# Side-chain choices in a minibinder against dethiobiotin synthetase

This site on a gammaproteobacterial dethiobiotin synthetase posed a mixed chemical problem. Aromatic and aliphatic side chains from its helices and loops lay beside acidic residues and an accessible stretch of strand backbone. A binder had to cover the nonpolar surface while leaving the polar groups either paired or open to water.

Target sequence: MKNCILVPIDLSHEANFDLIFSATTTLARRHNAKLHLLTVVPTEISVWPYVPQNFVGEAQKLSESQLAELARLEYADDISWTSEAVIGPIAQTIVKRAHDIGAGLIAIGSHDPKVRDLLLGGTADRVLRRTRCSVLVLRHGDCWEWC

Starting sequence of the 69-residue minibinder: MKAELIYEDENIRVYRIRARDPSGRRRYEIFIVLDKEGKRAYILIIGSYIYKGREITHPAKIIGLRLPQ

All structures and binding outcomes described here were computed, not measured. Each variant was compared with its parent, the best design up to that point, and every substitution was in the binder.

Variant 1. Tyr42Glu left predicted affinity about the same. In the binder's fourth strand, the tyrosine had hydrogen-bonded to the backbone of target Tyr50 and rested against Tyr50, Val51 and Pro52 in that loop. Glutamate kept the Val51 contact and reached target Trp48, as did binder Arg40. These new contacts may have offset the losses, and the parent was retained.

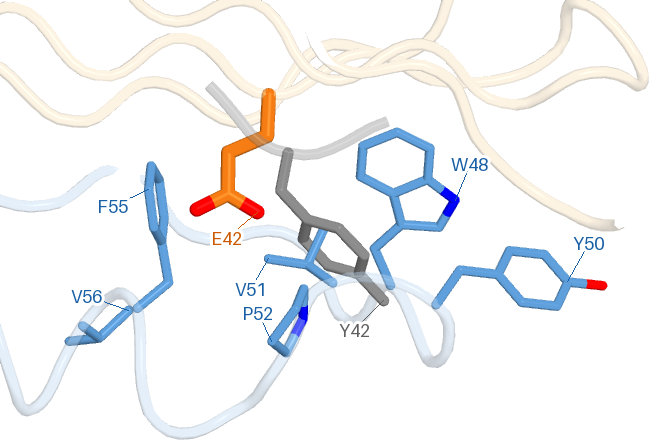
Tyr42Glu is shown with the old side chain in gray, the new one in orange, and target residues including Trp48, Tyr50, Val51 and Pro52 in blue. Dashes in these pictures mark polar contacts in a single prediction; the text counts only contacts that most of the models share.

Variant 2. Lys52His with Ile62Pro was predicted to diminish binding, and both were dropped. From a binder loop, Lys52 had formed salt bridges with target Asp18 and Glu74, which histidine scarcely reached. In the fifth strand, Ile62 had touched target Val41 and Val51 and made a backbone hydrogen bond with target Pro42. Proline, which has no amide hydrogen and fits strands poorly, kept no lasting contact. Either loss could have caused the decline.

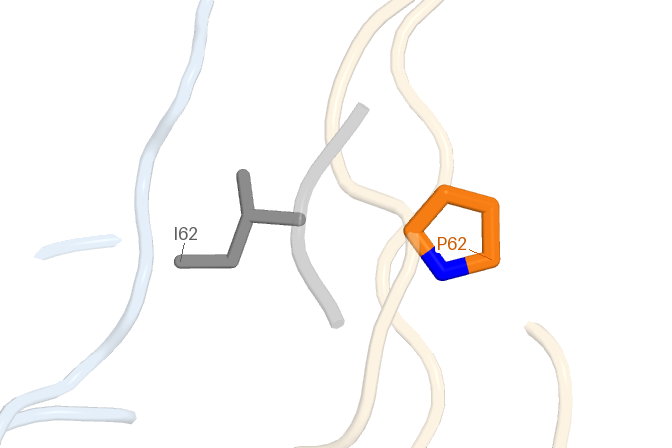
Ile62Pro is shown with the old binder overlaid on the new pose and no target residue near enough to draw.

Variant 3. Pro59Tyr was predicted to bind about as tightly as the parent and was not adopted. The fifth-strand proline had sat against target Val41, Ala59, Leu62 and Ser63. Of these, tyrosine kept only Val41 and Ala59, so the larger side chain brought no new partners.

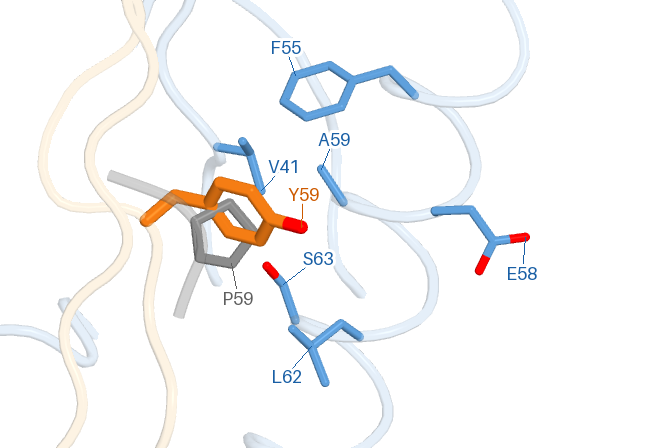
Pro59Tyr appears among target residues including Val41, Ala59, Leu62 and Ser63.

Variant 4. Tyr49Arg was far inferior by the score. This fourth-strand tyrosine had lain against target Leu11 and Glu14 and hydrogen-bonded to the Leu11 backbone. Although arginine might seem a natural partner for a glutamate, the variant could not be placed reliably on the target. Loss of the ring and its hydroxyl was a plausible cause, and Tyr49 stayed.

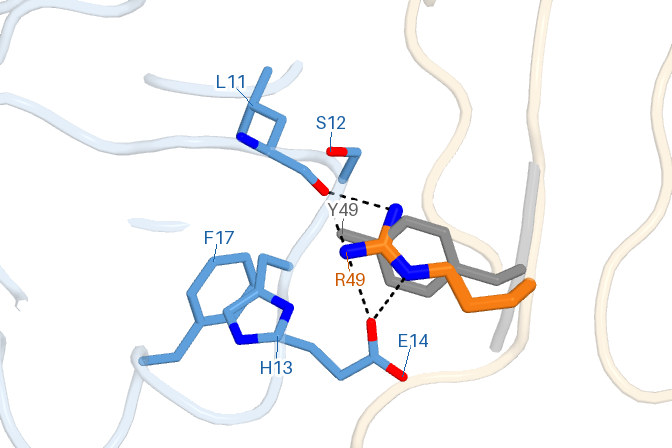
Tyr49Arg is drawn beside target Leu11, Ser12, His13, Glu14 and Phe17.

Variant 5. Lys61Gly made little difference to predicted binding. The fifth-strand lysine had formed a salt bridge with target Glu44, whereas glycine made no persistent contact. Surface ion pairs often contribute little because water competes for both charges, which may have been the case here. The parent kept its lysine.

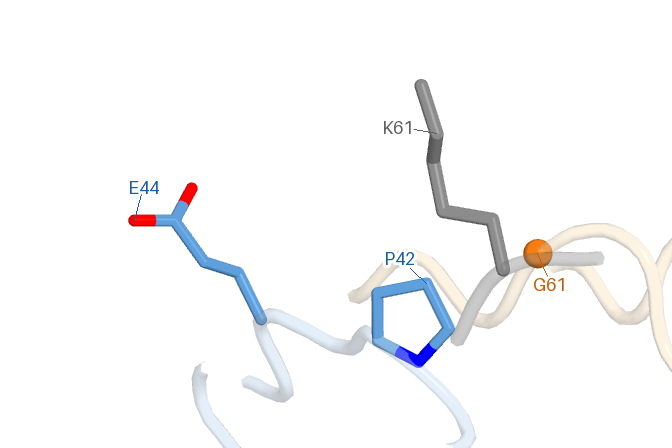
Lys61Gly is shown near target Pro42 and Glu44.

Variant 6. Ile56Ser with Thr57Ser was predicted to bind far more weakly and was discarded. In the fifth strand, Ile56 had only grazed target Leu11 and Gln66, while Thr57 had touched target Leu62 and hydrogen-bonded through its backbone to Gln66. No dependable binding geometry emerged for the variant. Both original residues were beta-branched, a shape that favors strands, so the serines may have weakened the binder's own structure.

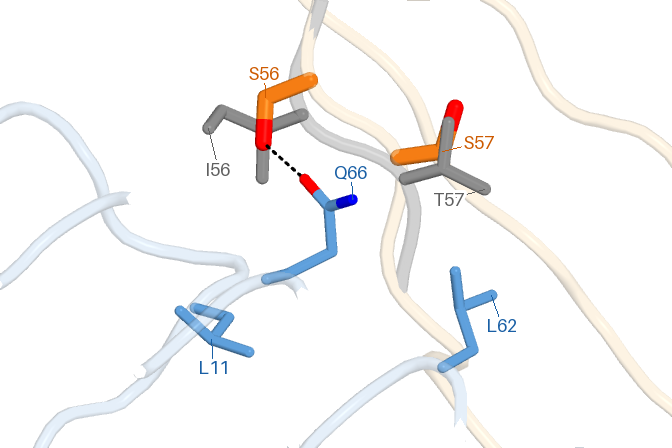
Ile56Ser and Thr57Ser appear with target Leu11, Leu62 and Gln66.

Variant 7. With Tyr49Leu, predicted affinity was lower, and the parent stood. Leucine touched target Ser12 and Glu14 but lost both the packing against target Leu11 and the hydrogen bond to its backbone. A new contact between binder Ile56 and target Phe17 did not make up the difference. Together with the arginine result, this suggested that the position favored a flat ring tipped with a hydroxyl.

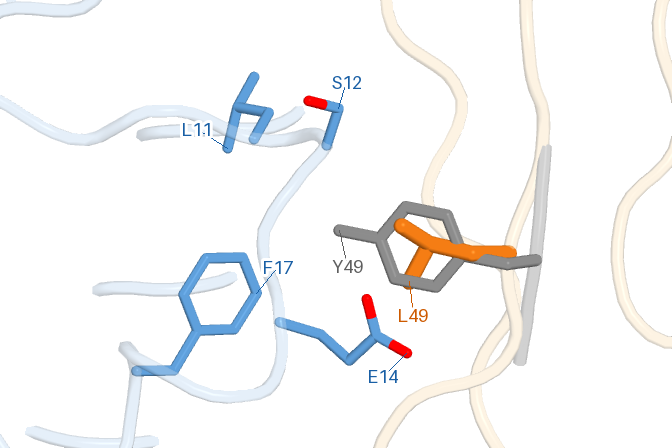
Tyr49Leu is drawn with target Leu11, Ser12, Glu14 and Phe17.

Variant 8. Thr57Val with Gly64Phe was level with the parent by the score. Valine preserved the contact with target Leu62 and the backbone bond to target Gln66, so neither required threonine's hydroxyl. Farther along the fifth strand, Gly64 had only brushed target Ile45 and Val47. Phenylalanine there met target Val51 and Pro52 and paired its backbone with target Glu44, while binder Arg40 lost its contact with target Tyr50. With no net gain, neither substitution was kept.

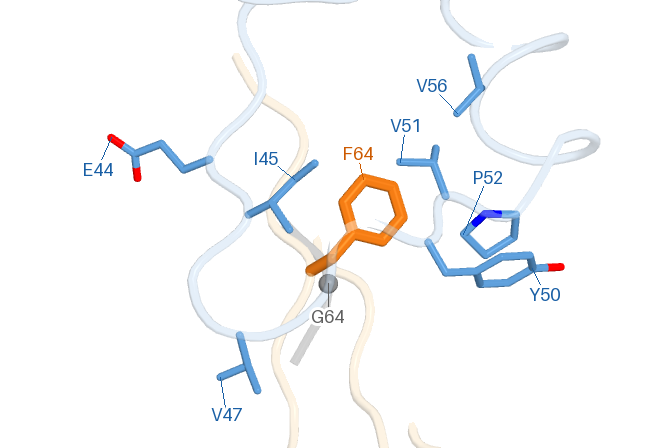
Gly64Phe is shown among target residues including Glu44, Val47, Val51 and Pro52.

Variant 9. Thr57Ser with Gly64Ala left predicted affinity essentially unchanged, and the parent was retained. Serine maintained threonine's contacts with target Leu62 and Gln66, and alanine settled against target Val47. The tolerance of serine here pointed toward Ile56Ser as the main liability in variant 6, although that substitution was never tested alone.

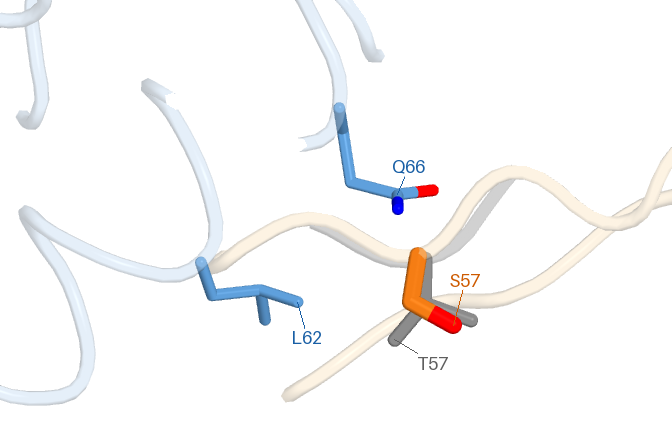
Thr57Ser appears beside target Leu62 and Gln66.

Variant 10. Tyr42Phe with Tyr51Phe was predicted to boost binding, and this design became the parent. Binder Phe42 gave up target Tyr50, including the hydrogen bond, but covered target Phe55 and Val56 as well as Val51 and Pro52. In the same strand, Phe51 stayed against target Glu14, Phe17 and Leu70 while losing the hydrogen bonds to target Asp18 and Glu74. Binder Gly64 also gained backbone hydrogen bonds with target Glu44 and Ser46. Better nonpolar packing and backbone pairing may have outweighed the lost bonds, but neither substitution could be credited separately.

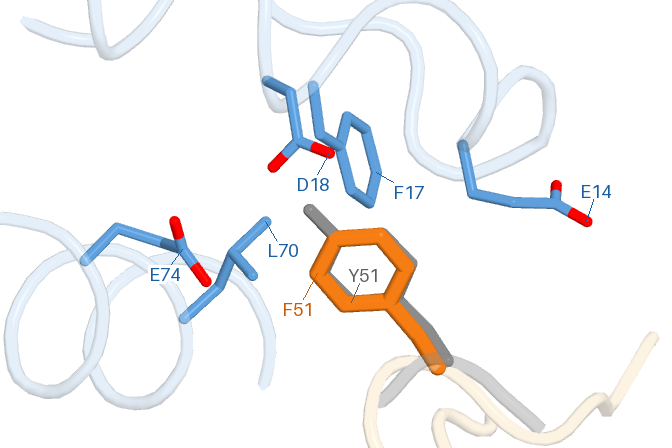
Tyr51Phe is drawn with target Glu14, Phe17, Asp18, Leu70 and Glu74.

Variant 11. Val33Leu with Phe51Leu was predicted to diminish binding greatly, so neither was carried forward. In the third strand, Val33 had touched target Phe55, a contact that leucine lost despite being larger. At binder position 51, leucine retained target Phe17 but no longer reached Glu14 or Leu70. Packing had thus thinned in separate regions, and either could have contributed.

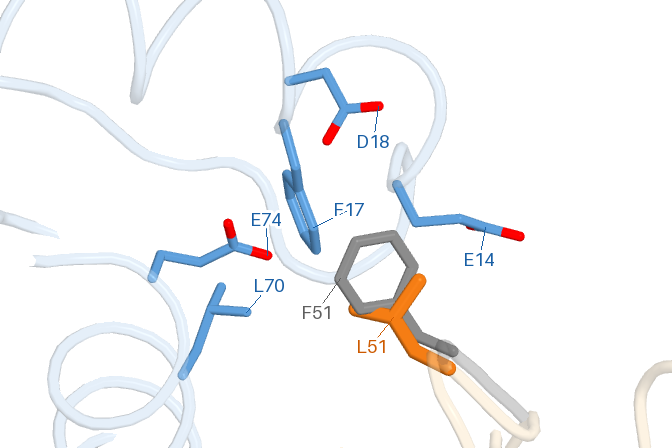
Phe51Leu is shown beside target Glu14, Phe17, Asp18, Leu70 and Glu74.

Variant 12. Phe51Met alone was predicted to bind far more weakly. Like leucine, methionine kept target Phe17 and lost Glu14 and Leu70. Elsewhere, binder Gly64 lost its hydrogen bonds to target Ser46. Since tyrosine and phenylalanine had both spanned this helical patch, the position appeared to need the breadth of an aromatic ring as well as nonpolar character. Phe51 was retained.

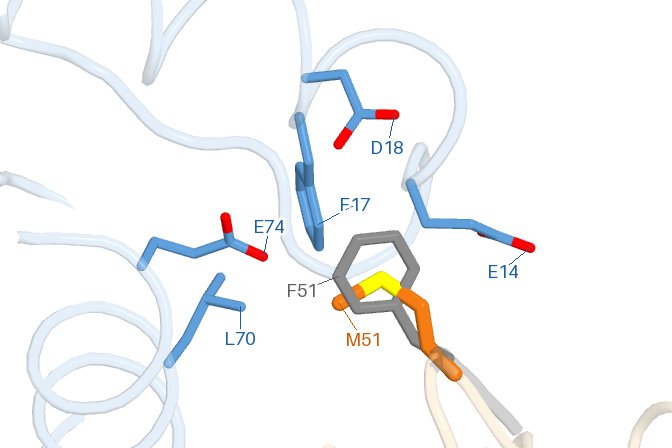
Phe51Met appears with target Glu14, Phe17, Asp18, Leu70 and Glu74.

Variant 13. Val33Arg with Gly64Leu was inferior by the score and was set aside. Arginine lost valine's contact with target Phe55 and only skimmed target Pro52. Leucine gained packing against target Ile45, Trp48 and Val51, but glycine's backbone bonds to target Glu44 and Ser46 disappeared. Either the charge near a nonpolar patch or the lost pairing could have been responsible. Bulk alone was a doubtful explanation, because an earlier parent had tolerated phenylalanine at position 64.

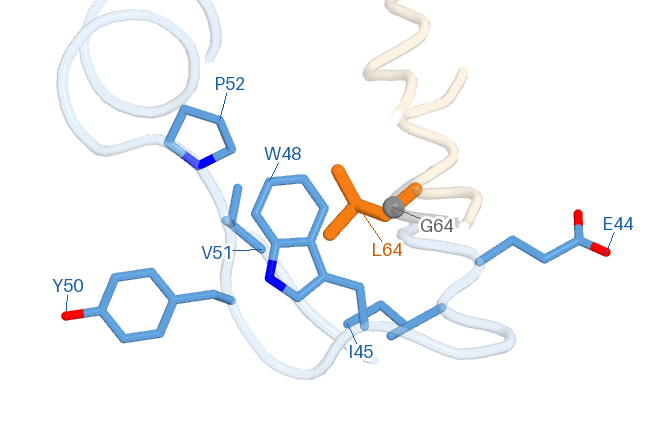
Gly64Leu is drawn among target residues including Glu44, Ile45, Trp48 and Val51.

Variant 14. With Arg40Tyr and Gly47Glu, predicted affinity was higher, and both fourth-strand substitutions were carried forward. Arg40 had made only marginal contact with target Tyr50 in the parent, whereas tyrosine packed against it. Gly47 had lacked a stable partner, and glutamate there hydrogen-bonded to target Ser12. Binder His58 also gained a hydrogen bond to the backbone of target Leu11. A ring beside a ring and a carboxylate beside a serine both made chemical sense, but their contributions were not separated.

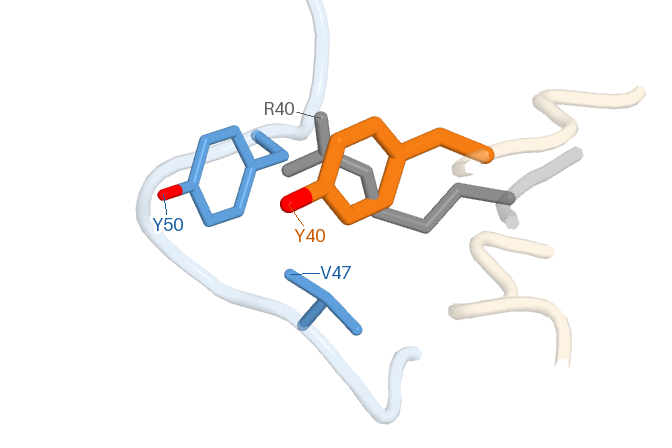
Arg40Tyr is shown with target Val47 and Tyr50.

Variant 15. Pro59Ala was predicted to bind more tightly and became the parent. The new alanine kept proline's contacts with target Val41 and Ala59, gave up packing against target Leu62 and Ser63, and formed a backbone hydrogen bond to Ser63. Replacing proline frees an amide hydrogen, which probably allowed this bond. Binder Phe31, Leu44 and Ile46 also gained contacts with target Phe55, Ala59 and Leu62, respectively. Tyrosine had brought no benefit here, so small size may have helped the sheet settle against the helix.

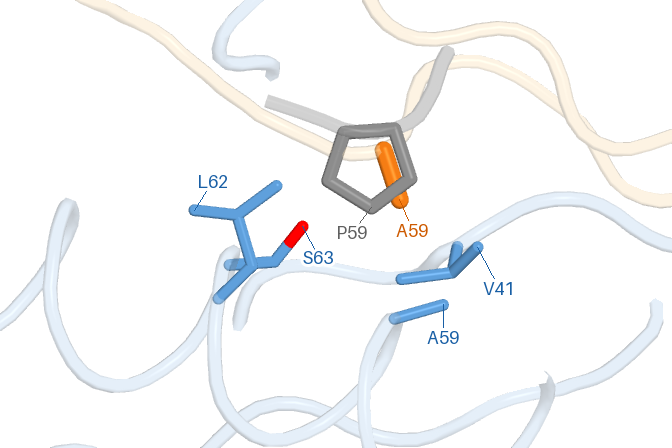
Pro59Ala appears beside target Val41, Ala59, Leu62 and Ser63.

Variant 16. Ala59Tyr with Leu65Phe was predicted to diminish binding, and the parent was kept. Tyrosine touched target Ala59 and Leu62 but lost target Val41 and the bond to Ser63. The contacts just gained by binder Phe31, Leu44 and Ile46 vanished too. At fifth-strand position 65, where leucine had no regular partner, phenylalanine only grazed target Ser46 and Val47. The pattern fitted crowding at binder position 59, though an effect of Phe65 could not be excluded.

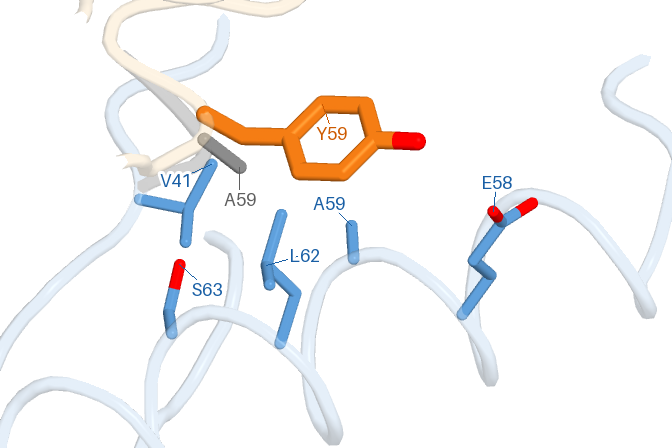
Ala59Tyr is drawn with target Val41, Glu58, Ala59, Leu62 and Ser63.

Variant 17. Phe31Met with Phe42Met was comparable to the parent by the score and was not adopted. In the third strand, Met31 preserved the contact with target Phe55. Met42 kept target Val51 and traded Phe55 and Val56 for Trp48, while binder Val33 lost touch with Phe55. This patch seemed to accept flexible nonpolar side chains more readily than the one around target Phe17.

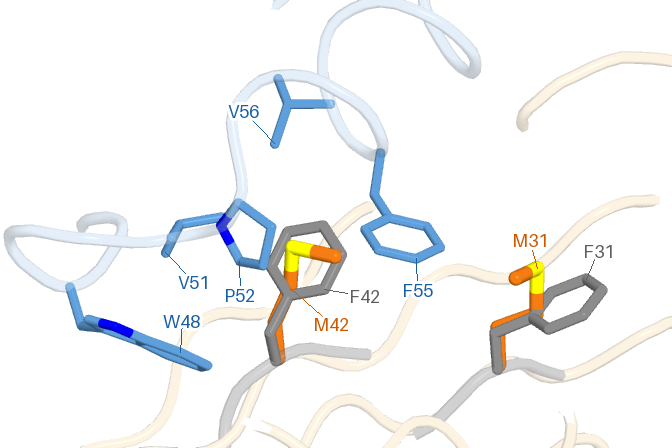
Phe31Met and Phe42Met are shown with target Trp48, Val51, Pro52, Phe55 and Val56.

The best design overall was variant 15, which carried Arg40Tyr, Tyr42Phe, Gly47Glu, Tyr51Phe and Pro59Ala. It was far superior to the starting design by the score, and its interface was predicted with confidence.

Final sequence: MKAELIYEDENIRVYRIRARDPSGRRRYEIFIVLDKEGKYAFILIIESYIFKGREITHAAKIIGLRLPQ

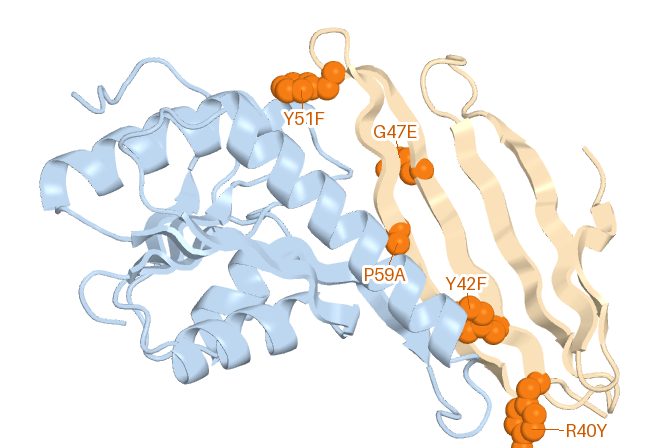
The whole final complex is shown with the target in pale blue, the binder in pale orange, and side chains that differ from the start as orange spheres.

Against this target, the predictions most clearly favored aromatic residues at binder positions 49 and 51: tyrosine to reach the backbone of target Leu11, and a ring such as phenylalanine to span target Glu14, Phe17 and Leu70. They also favored a small residue with a free backbone amide at binder position 59. Nonpolar residues at binder positions 31, 33, 42 and 44 covered target Phe55, with considerable latitude at 42. Evidence from paired substitutions supported binder Tyr40 beside target Tyr50, binder Glu47 beside target Ser12, and binder Lys52 near target Asp18 and Glu74. It also supported keeping binder Ile56, along with Ile62 and Gly64, whose backbones paired with the target strand.

The predictions argued against nonaromatic replacements at binder positions 49 and 51 and, less directly, against disturbing the fifth strand or its backbone pairing. Added bulk at binder position 59 or 64 brought no predicted benefit, and the salt bridge from binder Lys61 appeared dispensable.